Interviewer: The starting design is a 90-residue minibinder against a DUF3293 domain-containing protein from Ferrovibrio sp.

The target sequence is: MISRRLLRAYAATDYLIPSADLSLMPYRHNPALVAWLRRQGAQRVAILTACNPRSHPLSKHENAKRNAALAAELQAASLRHFDASGTAQRGNWPAESSFAILDISLARLDALGRRWGQNAALVAGRDGRPRLRCFTAGIGSLG

The binder starts as: MTEEELDKIDKWVDELIEEFRKDSGLRPGDEARDELFAFIAAFVDRETLTFTYEDGKFNFEFSNNPKEDPEEFESAIKDIFDDFKEEANQ

The two are predicted to dock like this:
């Protein structure tokens, strides 16, 4: 289980896709997101980072290297993706660089999230309601 | 958000899970519980939601000037529980 402090922090995160001029809040219906997905010919967007695994802060340099590796993996898989970020809706949480990934399957998203040590990703489809997709660490994969 | 507010959200999530268990006979896993907590936390943190318990039924009330439709809130809970049913059957 993810700690309730972290779950609250994710729920209070504003997820940005600057190239699309989008600001997504978990569980808030977003008509601009629906319109964007239609223009992109996509059914789903997932916002995932490789930064700060298990919510342990790393340096900017280490996080940049991790995100570059994630981007290379997305490119190798022919997944369209855009720069994104997560920022606090309120308070002083550091901004976190991420990727908005079009049409990744949920199974592949879960595998990526677990491999990169992440607790959750934001997922939204054409119903326009972004949802937090929480990852469970497998017993054999715990560090 | 205070520890007391987090405790209140935990209680509300437990009540939702108990209602789901009574209706379905299934116990939600960790992913479903975590999402339910985050979902409730999002609406409480935005000051758009309160819970009431009337006539043996759990009711959600939005603030005086809500920006969300109550049916969207209930639909989200249903979607979360529908996904849990699918995972439990695997």
């Amino acid at each position: 289980m993810i700690s309730r402090r972290l779950l609250r922090a994710y729920a209070a995160t504003d997820y940005l896709i600057p190239s699309a001029d989008l600001s997504l809040m978990p569980y808030r219906h977003n008509p601009a997101l629906v319109a964007w997905l239609r223009r992109q010919g996509a059914q789903r967007v997932a916002i995932l980072t490789a930064c700060n695994p298990r919510s342990h802060p790393l340096s900017k340099h280490e996080n940049a290297k991790r995100n570059a590796a994630l981007a290379a993996e997305l490119q190798a898989a022919s997944l369209r993706h855009f720069d994104a970020s997560g920022t606090a809706q309120r308070g002083n949480w550091p901004a976190e660089s991420s990727f908005a990934i079009l049409d990744i399957s949920l199974a592949r998203l879960d595998a990526l999230g677990r491999r990169w040590g992440q607790n959750a990703a934001l997922v939204a489809g054409r119903d326009g309601r972004p949802r937090l997709r929480c990852f469970t660490a497998g017993i054999g994969s715990l560090g | 958000m205070t520890e007391e507010e987090l405790d209140k959200i935990d209680k509300w999530v437990d009540e939702l899970i108990e209602e789901f268990r009574k209706d379905s006979g299934l116990r939600p896993g960790d992913e479903a519980r975590d999402e339910l907590f985050a979902f409730i936390a999002a609406f409480v943190d935005r000051e758009t939601l309160t819970f009431t318990y009337e006539d043996g039924k759990f009711n959600f009330e939005f603030s005086n000037n809500p920006k969300e439709d109550p049916e969207e809130f209930e639909s989200a809970i249903k979607d979360i529980f529908d996904d849990f049913k699918e995972e439990a059957n695997q």

How does it sit?

Designer: Binder helix 1 sets acidic side chains against target R4. Helix 2 runs across target L7, Y27 and C134, and helix 3 meets target R129 and R131. All structures and changes in binding here are computed, not measured. Each mutant is made from the working design, the best so far, and compared with it.

Interviewer: What does F37I do to affinity?

Designer: Predicted affinity falls sharply. F37, in binder helix 2, lies against target R4 and L7. Isoleucine reaches only L7, and binder E31 loses its hydrogen bond to target T136. The broad ring probably covers a surface that a shorter, branched side chain cannot.

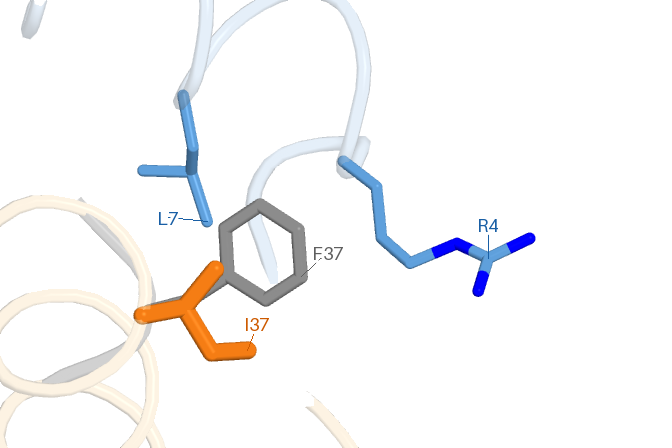
F37I beside target R4 and L7, with the old side chain gray, the new one orange and target residues blue. In every panel, a dashed line is a polar contact in that particular model; some don't hold up in repeat predictions, and the text doesn't count them.

Interviewer: How does L6R compare with the working design?

Designer: It probably underperforms by a wide margin. L6, in binder helix 1, rests against target R4 and R8, whereas the mutant cannot be placed reliably. A positive charge between those arginines plausibly repels them.

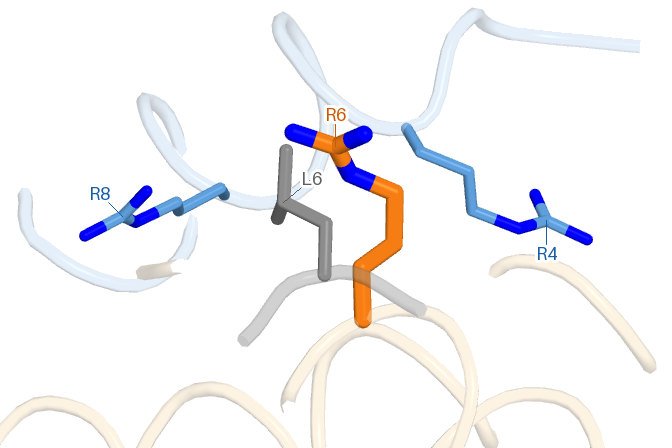
L6R with target R4 and R8.

Interviewer: Are F37Y, D45E and E72D together good or bad for binding?

Designer: Bad, by prediction. Binder Y37 still meets target R4 and L7. Binder E45 keeps the salt bridges to target R8 and R90, but not the backbone hydrogen bond to R90. In helix 3, the shorter D72 gives up the salt bridge to target R129. Either loss could matter, and the substitutions cannot be judged separately.

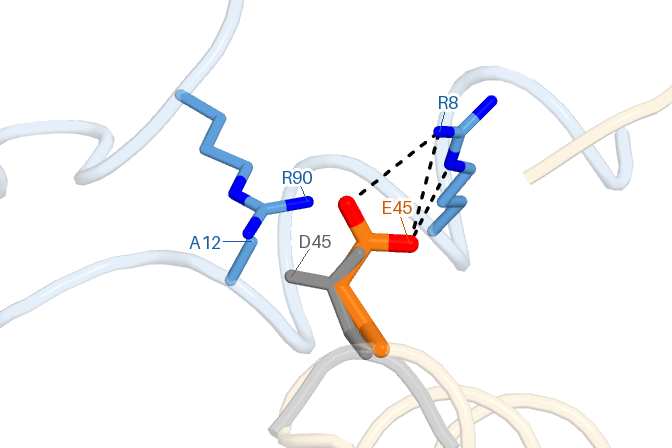
D45E with target R8, A12 and R90.

Interviewer: How would you describe the impact of R27K, E35D and D45G?

Designer: Strongly negative, most likely. Binder loop position 27 has no lasting contact either way. In helix 2, D35 keeps a hydrogen bond to target Y27 but loses the packing there and the salt bridge to target R131. Glycine at 45 forfeits the salt bridges to target R8 and R90. The cost may be shared.

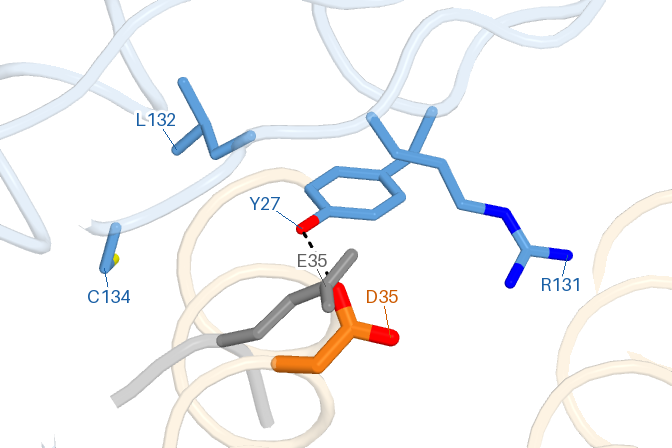
E35D among target Y27, R131, L132 and C134.

Interviewer: What happens to affinity with F43D?

Designer: It is predicted to drop steeply. F43, in binder helix 2, only grazes target Y27, yet the mutant has no dependable binding arrangement. That faint contact does not explain the loss. Perhaps the ring supports the binder's own fold.

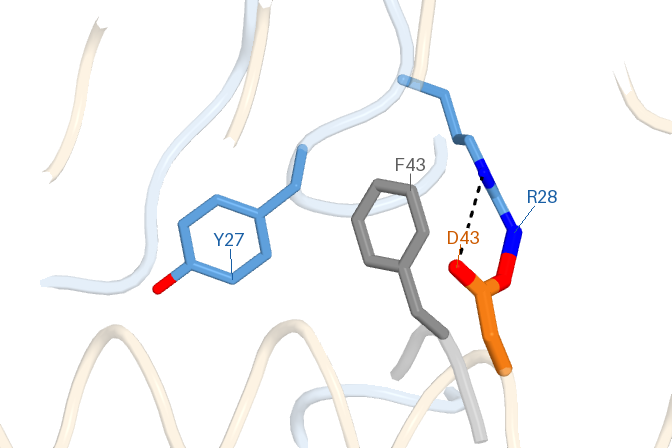
F43D near target Y27 and R28.

Interviewer: How does E72P fare against the working design?

Designer: It probably does worse. Proline removes the salt bridge from binder helix 3 to target R129, and nearby binder S75 loses its hydrogen bond to that arginine. Lacking a backbone amide hydrogen, proline may also disturb the helix.

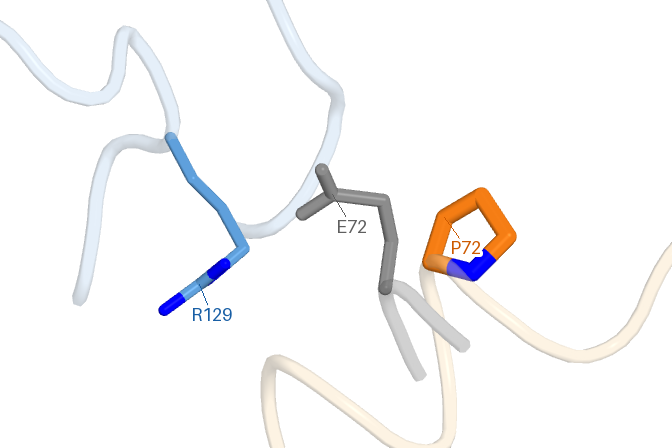
E72P with target R129.

Interviewer: Good or bad for binding: A76F?

Designer: Good, the prediction says. In binder helix 3, alanine touches only target R129, while phenylalanine reaches target Y27, R28, R129 and R131. Binder R46 also gains a hydrogen bond to the backbone of target Y27. The ring seems to fill spare room among tyrosine and arginine side chains, both good partners for aromatics. A76F joins the working design.

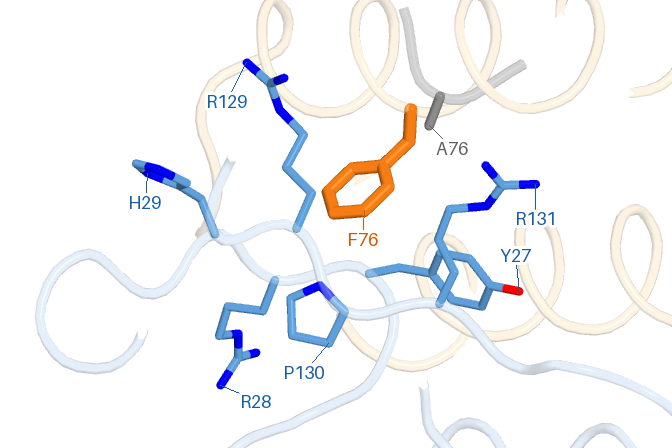
A76F among target Y27, R28, R129 and R131.

Interviewer: What impact does F84Y have?

Designer: Negligible, most likely. Neither ring at this helix 3 position stays in contact with the target, so the added hydroxyl has no evident partner there. The binder keeps F84.

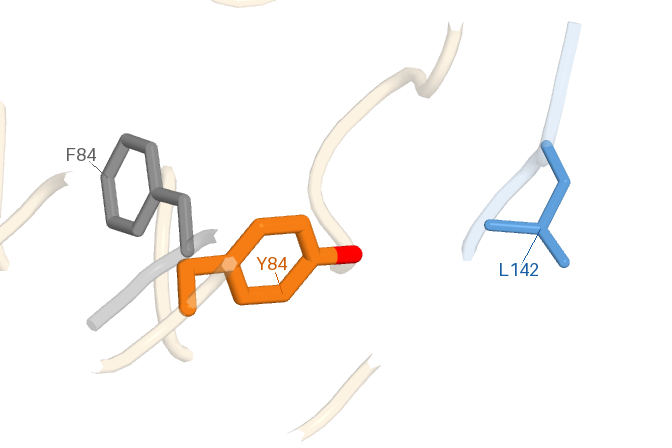
F84Y with target L142.

Interviewer: How does L6E affect affinity?

Designer: No discernible change is predicted. Glutamate keeps leucine's packing against target R4 and adds a salt bridge to it. Exposed charges must shed water to pair, which may cancel the benefit. The substitution is not carried forward here.

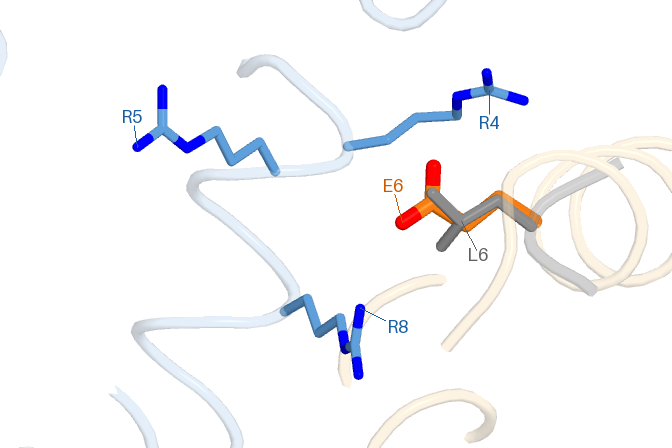
L6E beside target R4, R5 and R8.

Interviewer: How does a mutant with L6D, D10H and A38L compare?

Designer: It probably falls far short. In binder helix 1, D6 pairs with target R8, H10 trades a salt bridge to target R4 for a hydrogen bond and packing, and E3 loses its bridge to R4. In helix 2, L38 extends beyond target L7 to A11, Y27 and L132. Crowding there or poorer charge pairing at R4 could be responsible. More contact need not mean a better fit.

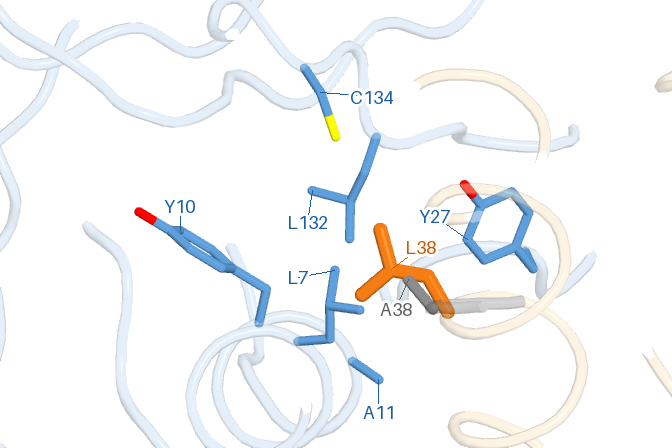
A38L among target L7, A11, Y27 and L132.

Interviewer: Are E3Q, F37I and R46Y good or bad together?

Designer: Very bad, as modelled. The mutant finds no convincing placement. Before, binder E3 pairs with target R4 and R5, binder F37 covers target R4 and L7, and binder R46 hydrogen-bonds to the backbone of target P26 and Y27. F37I is damaging alone, so this says little about the other two.

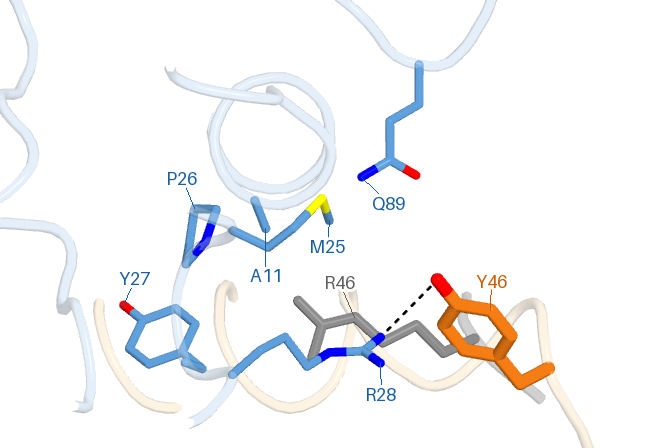
R46Y near target P26, Y27 and R28.

Interviewer: How would you rate E31Q, E35D and N65D?

Designer: Strongly negative, in all likelihood. In binder helix 2, Q31 exchanges a salt bridge with target R114 for hydrogen bonds to target D110, R133 and C134. Binder D35 leaves target Y27 and R131 for C134, while loop position 65 has no steady contact before or after. The new hydrogen bonds apparently cannot replace what is lost.

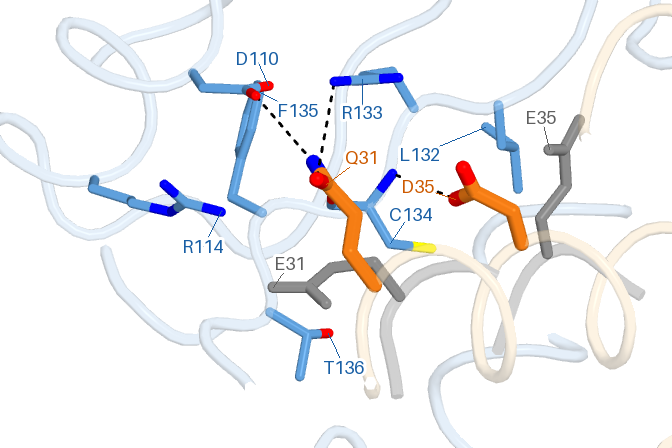
E31Q and E35D with target D110, R114, R133 and C134.

Interviewer: What do F39N, F43D and D45E do to affinity?

Designer: Computed affinity decreases greatly. In the working design, F39 lies against target Y27, F43 brushes it, and D45 pairs with target R8. The mutant's position is too uncertain to read new contacts. F43D could suffice, given its effect alone, so the role of binder F39 stays open.

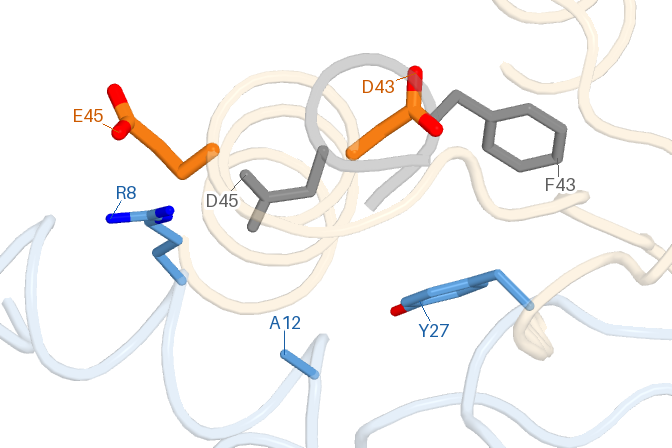
D45E and F43D, with the mutant laid onto the earlier design's pose, near target R8, A12 and Y27.

Interviewer: How do E35I, F43I and E72M stand against the working design?

Designer: Probably far below it. No trustworthy complex emerges. Hydrophobic side chains cannot reproduce the salt bridges from binder E35 to target R131 and from binder E72 to target R129. The binder's F43 ring goes too, so no single cause can be picked out.

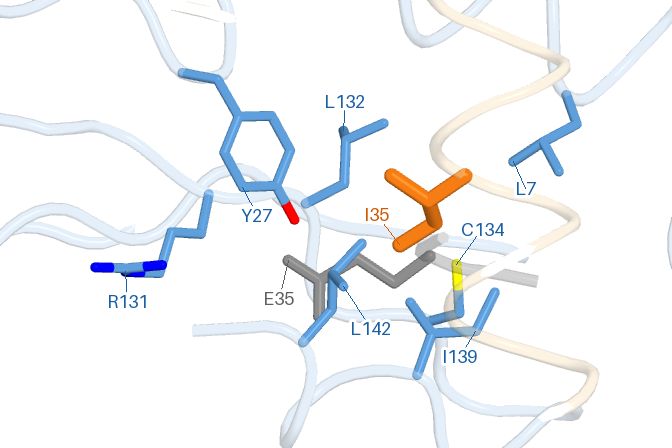
E35I among target L7, Y27, R131 and C134.

Interviewer: Is D10E good or bad for binding?

Designer: Neither, by prediction. Both acids at this helix 1 position form a salt bridge with target R4, whose flexibility may absorb the extra length. Binder A38 slips off target L7 at no apparent net cost. D10 stays in the binder.

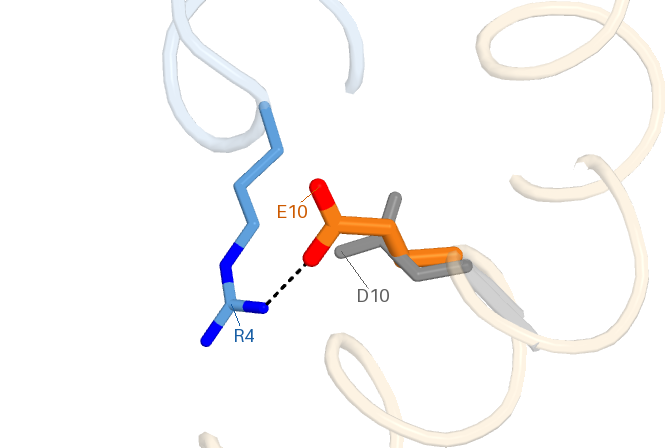
D10E beside target R4.

Interviewer: What is the impact of E35D by itself?

Designer: Most likely a large negative one. Binder E35 packs against target Y27, hydrogen-bonds to it and pairs with target R131. Aspartate merely skims target Y27 and L132, and binder E31 and D34 lose their packing on target C134. The charge is unchanged, which points to reach. This may also help explain the earlier mutants carrying E35D.

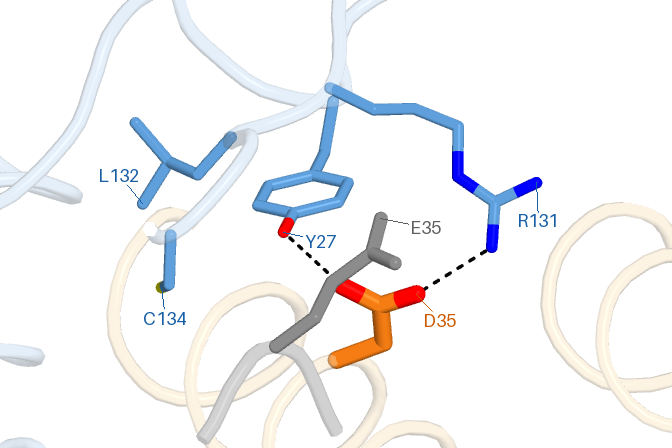
E35D with target Y27, R131, L132 and C134.

Interviewer: Does E68Y change affinity?

Designer: Not discernibly, in the prediction. E68, in a binder loop, forms a salt bridge with target R28, which tyrosine hardly reaches. Binder E87 also loses its bridge to target R133. These pairs appear dispensable, but the working design is unchanged.

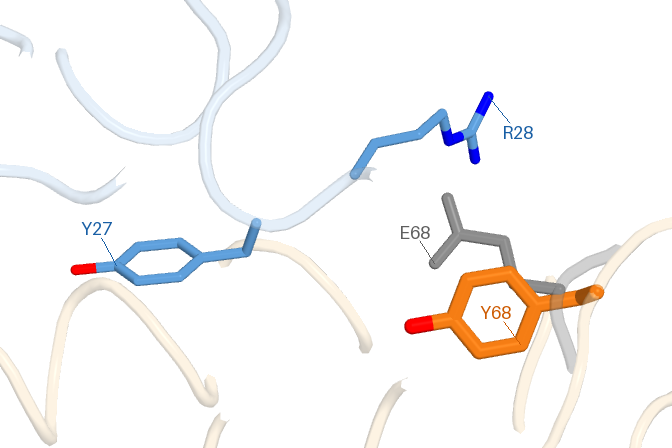
E68Y near target Y27 and R28.

Interviewer: How do L6E, D79A and D83T compare with the working design?

Designer: They probably outperform it. Binder E6 now packs and forms salt bridges with both target R4 and R8, although binder E3 loses its bridge to R4. In helix 3, D79A removes a negative charge near target D127, and the alanine's backbone hydrogen-bonds to target R131. Binder T83 holds R131 by a hydrogen bond in place of a salt bridge. Since L6E alone makes little difference, relief of repulsion is a plausible explanation, but no mutant isolates it. All three are carried forward.

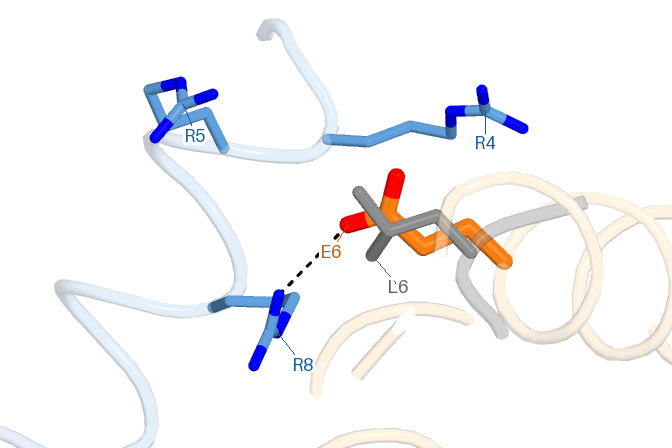
L6E with target R4, R5 and R8.

Interviewer: On this background, is D10E good or bad?

Designer: It is expected to be neither. Glutamate retains the salt bridge to target R4 and adds some packing against it, with no evident benefit. Either acid seems to serve, and the binder keeps D10.

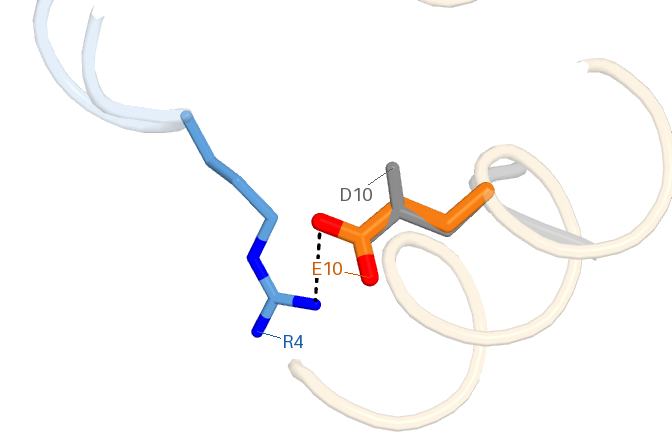
D10E with target R4.

Interviewer: Which design comes out best overall?

Designer: The one with L6E, A76F, D79A and D83T. It is predicted to bind far better than the start, and its interface is modelled with confidence.

Its sequence is: MTEEEEDKIDKWVDELIEEFRKDSGLRPGDEARDELFAFIAAFVDRETLTFTYEDGKFNFEFSNNPKEDPEEFESFIKAIFDTFKEEANQ

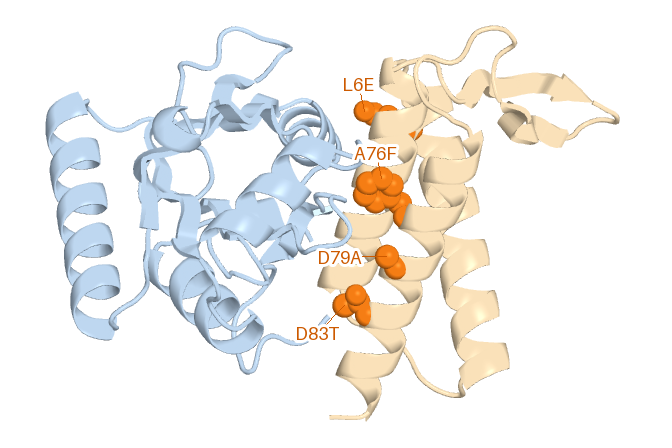
The whole final complex, with the target pale blue, the binder pale orange and side chains that differ from the start as orange spheres.

Interviewer: What does this target want from a binder?

Designer: The predictions favor well-placed acids facing its arginines, with aromatic packing alongside. In helix 2, that means the ring of F37 over target R4 and L7, and a glutamate at 35, long enough to reach target Y27 and R131. Binder F43 is worth keeping despite its slight contact. In helix 1, glutamate at 6 and either acid at 10 suit the patch around target R4 and R8.

In helix 3, they favor phenylalanine at 76, nestled among target Y27, R28, R129 and R131, and glutamate at 72, paired with R129. Small, uncharged residues at 79 and 83 are favored too, though only as tested together with L6E.

They argue against arginine at binder position 6, proline at 72, isoleucine at 37, and aspartate at 35 or 43. Nor do they reward every salt bridge: on this target, where a charge sits and how far it reaches appear to matter as much as its sign.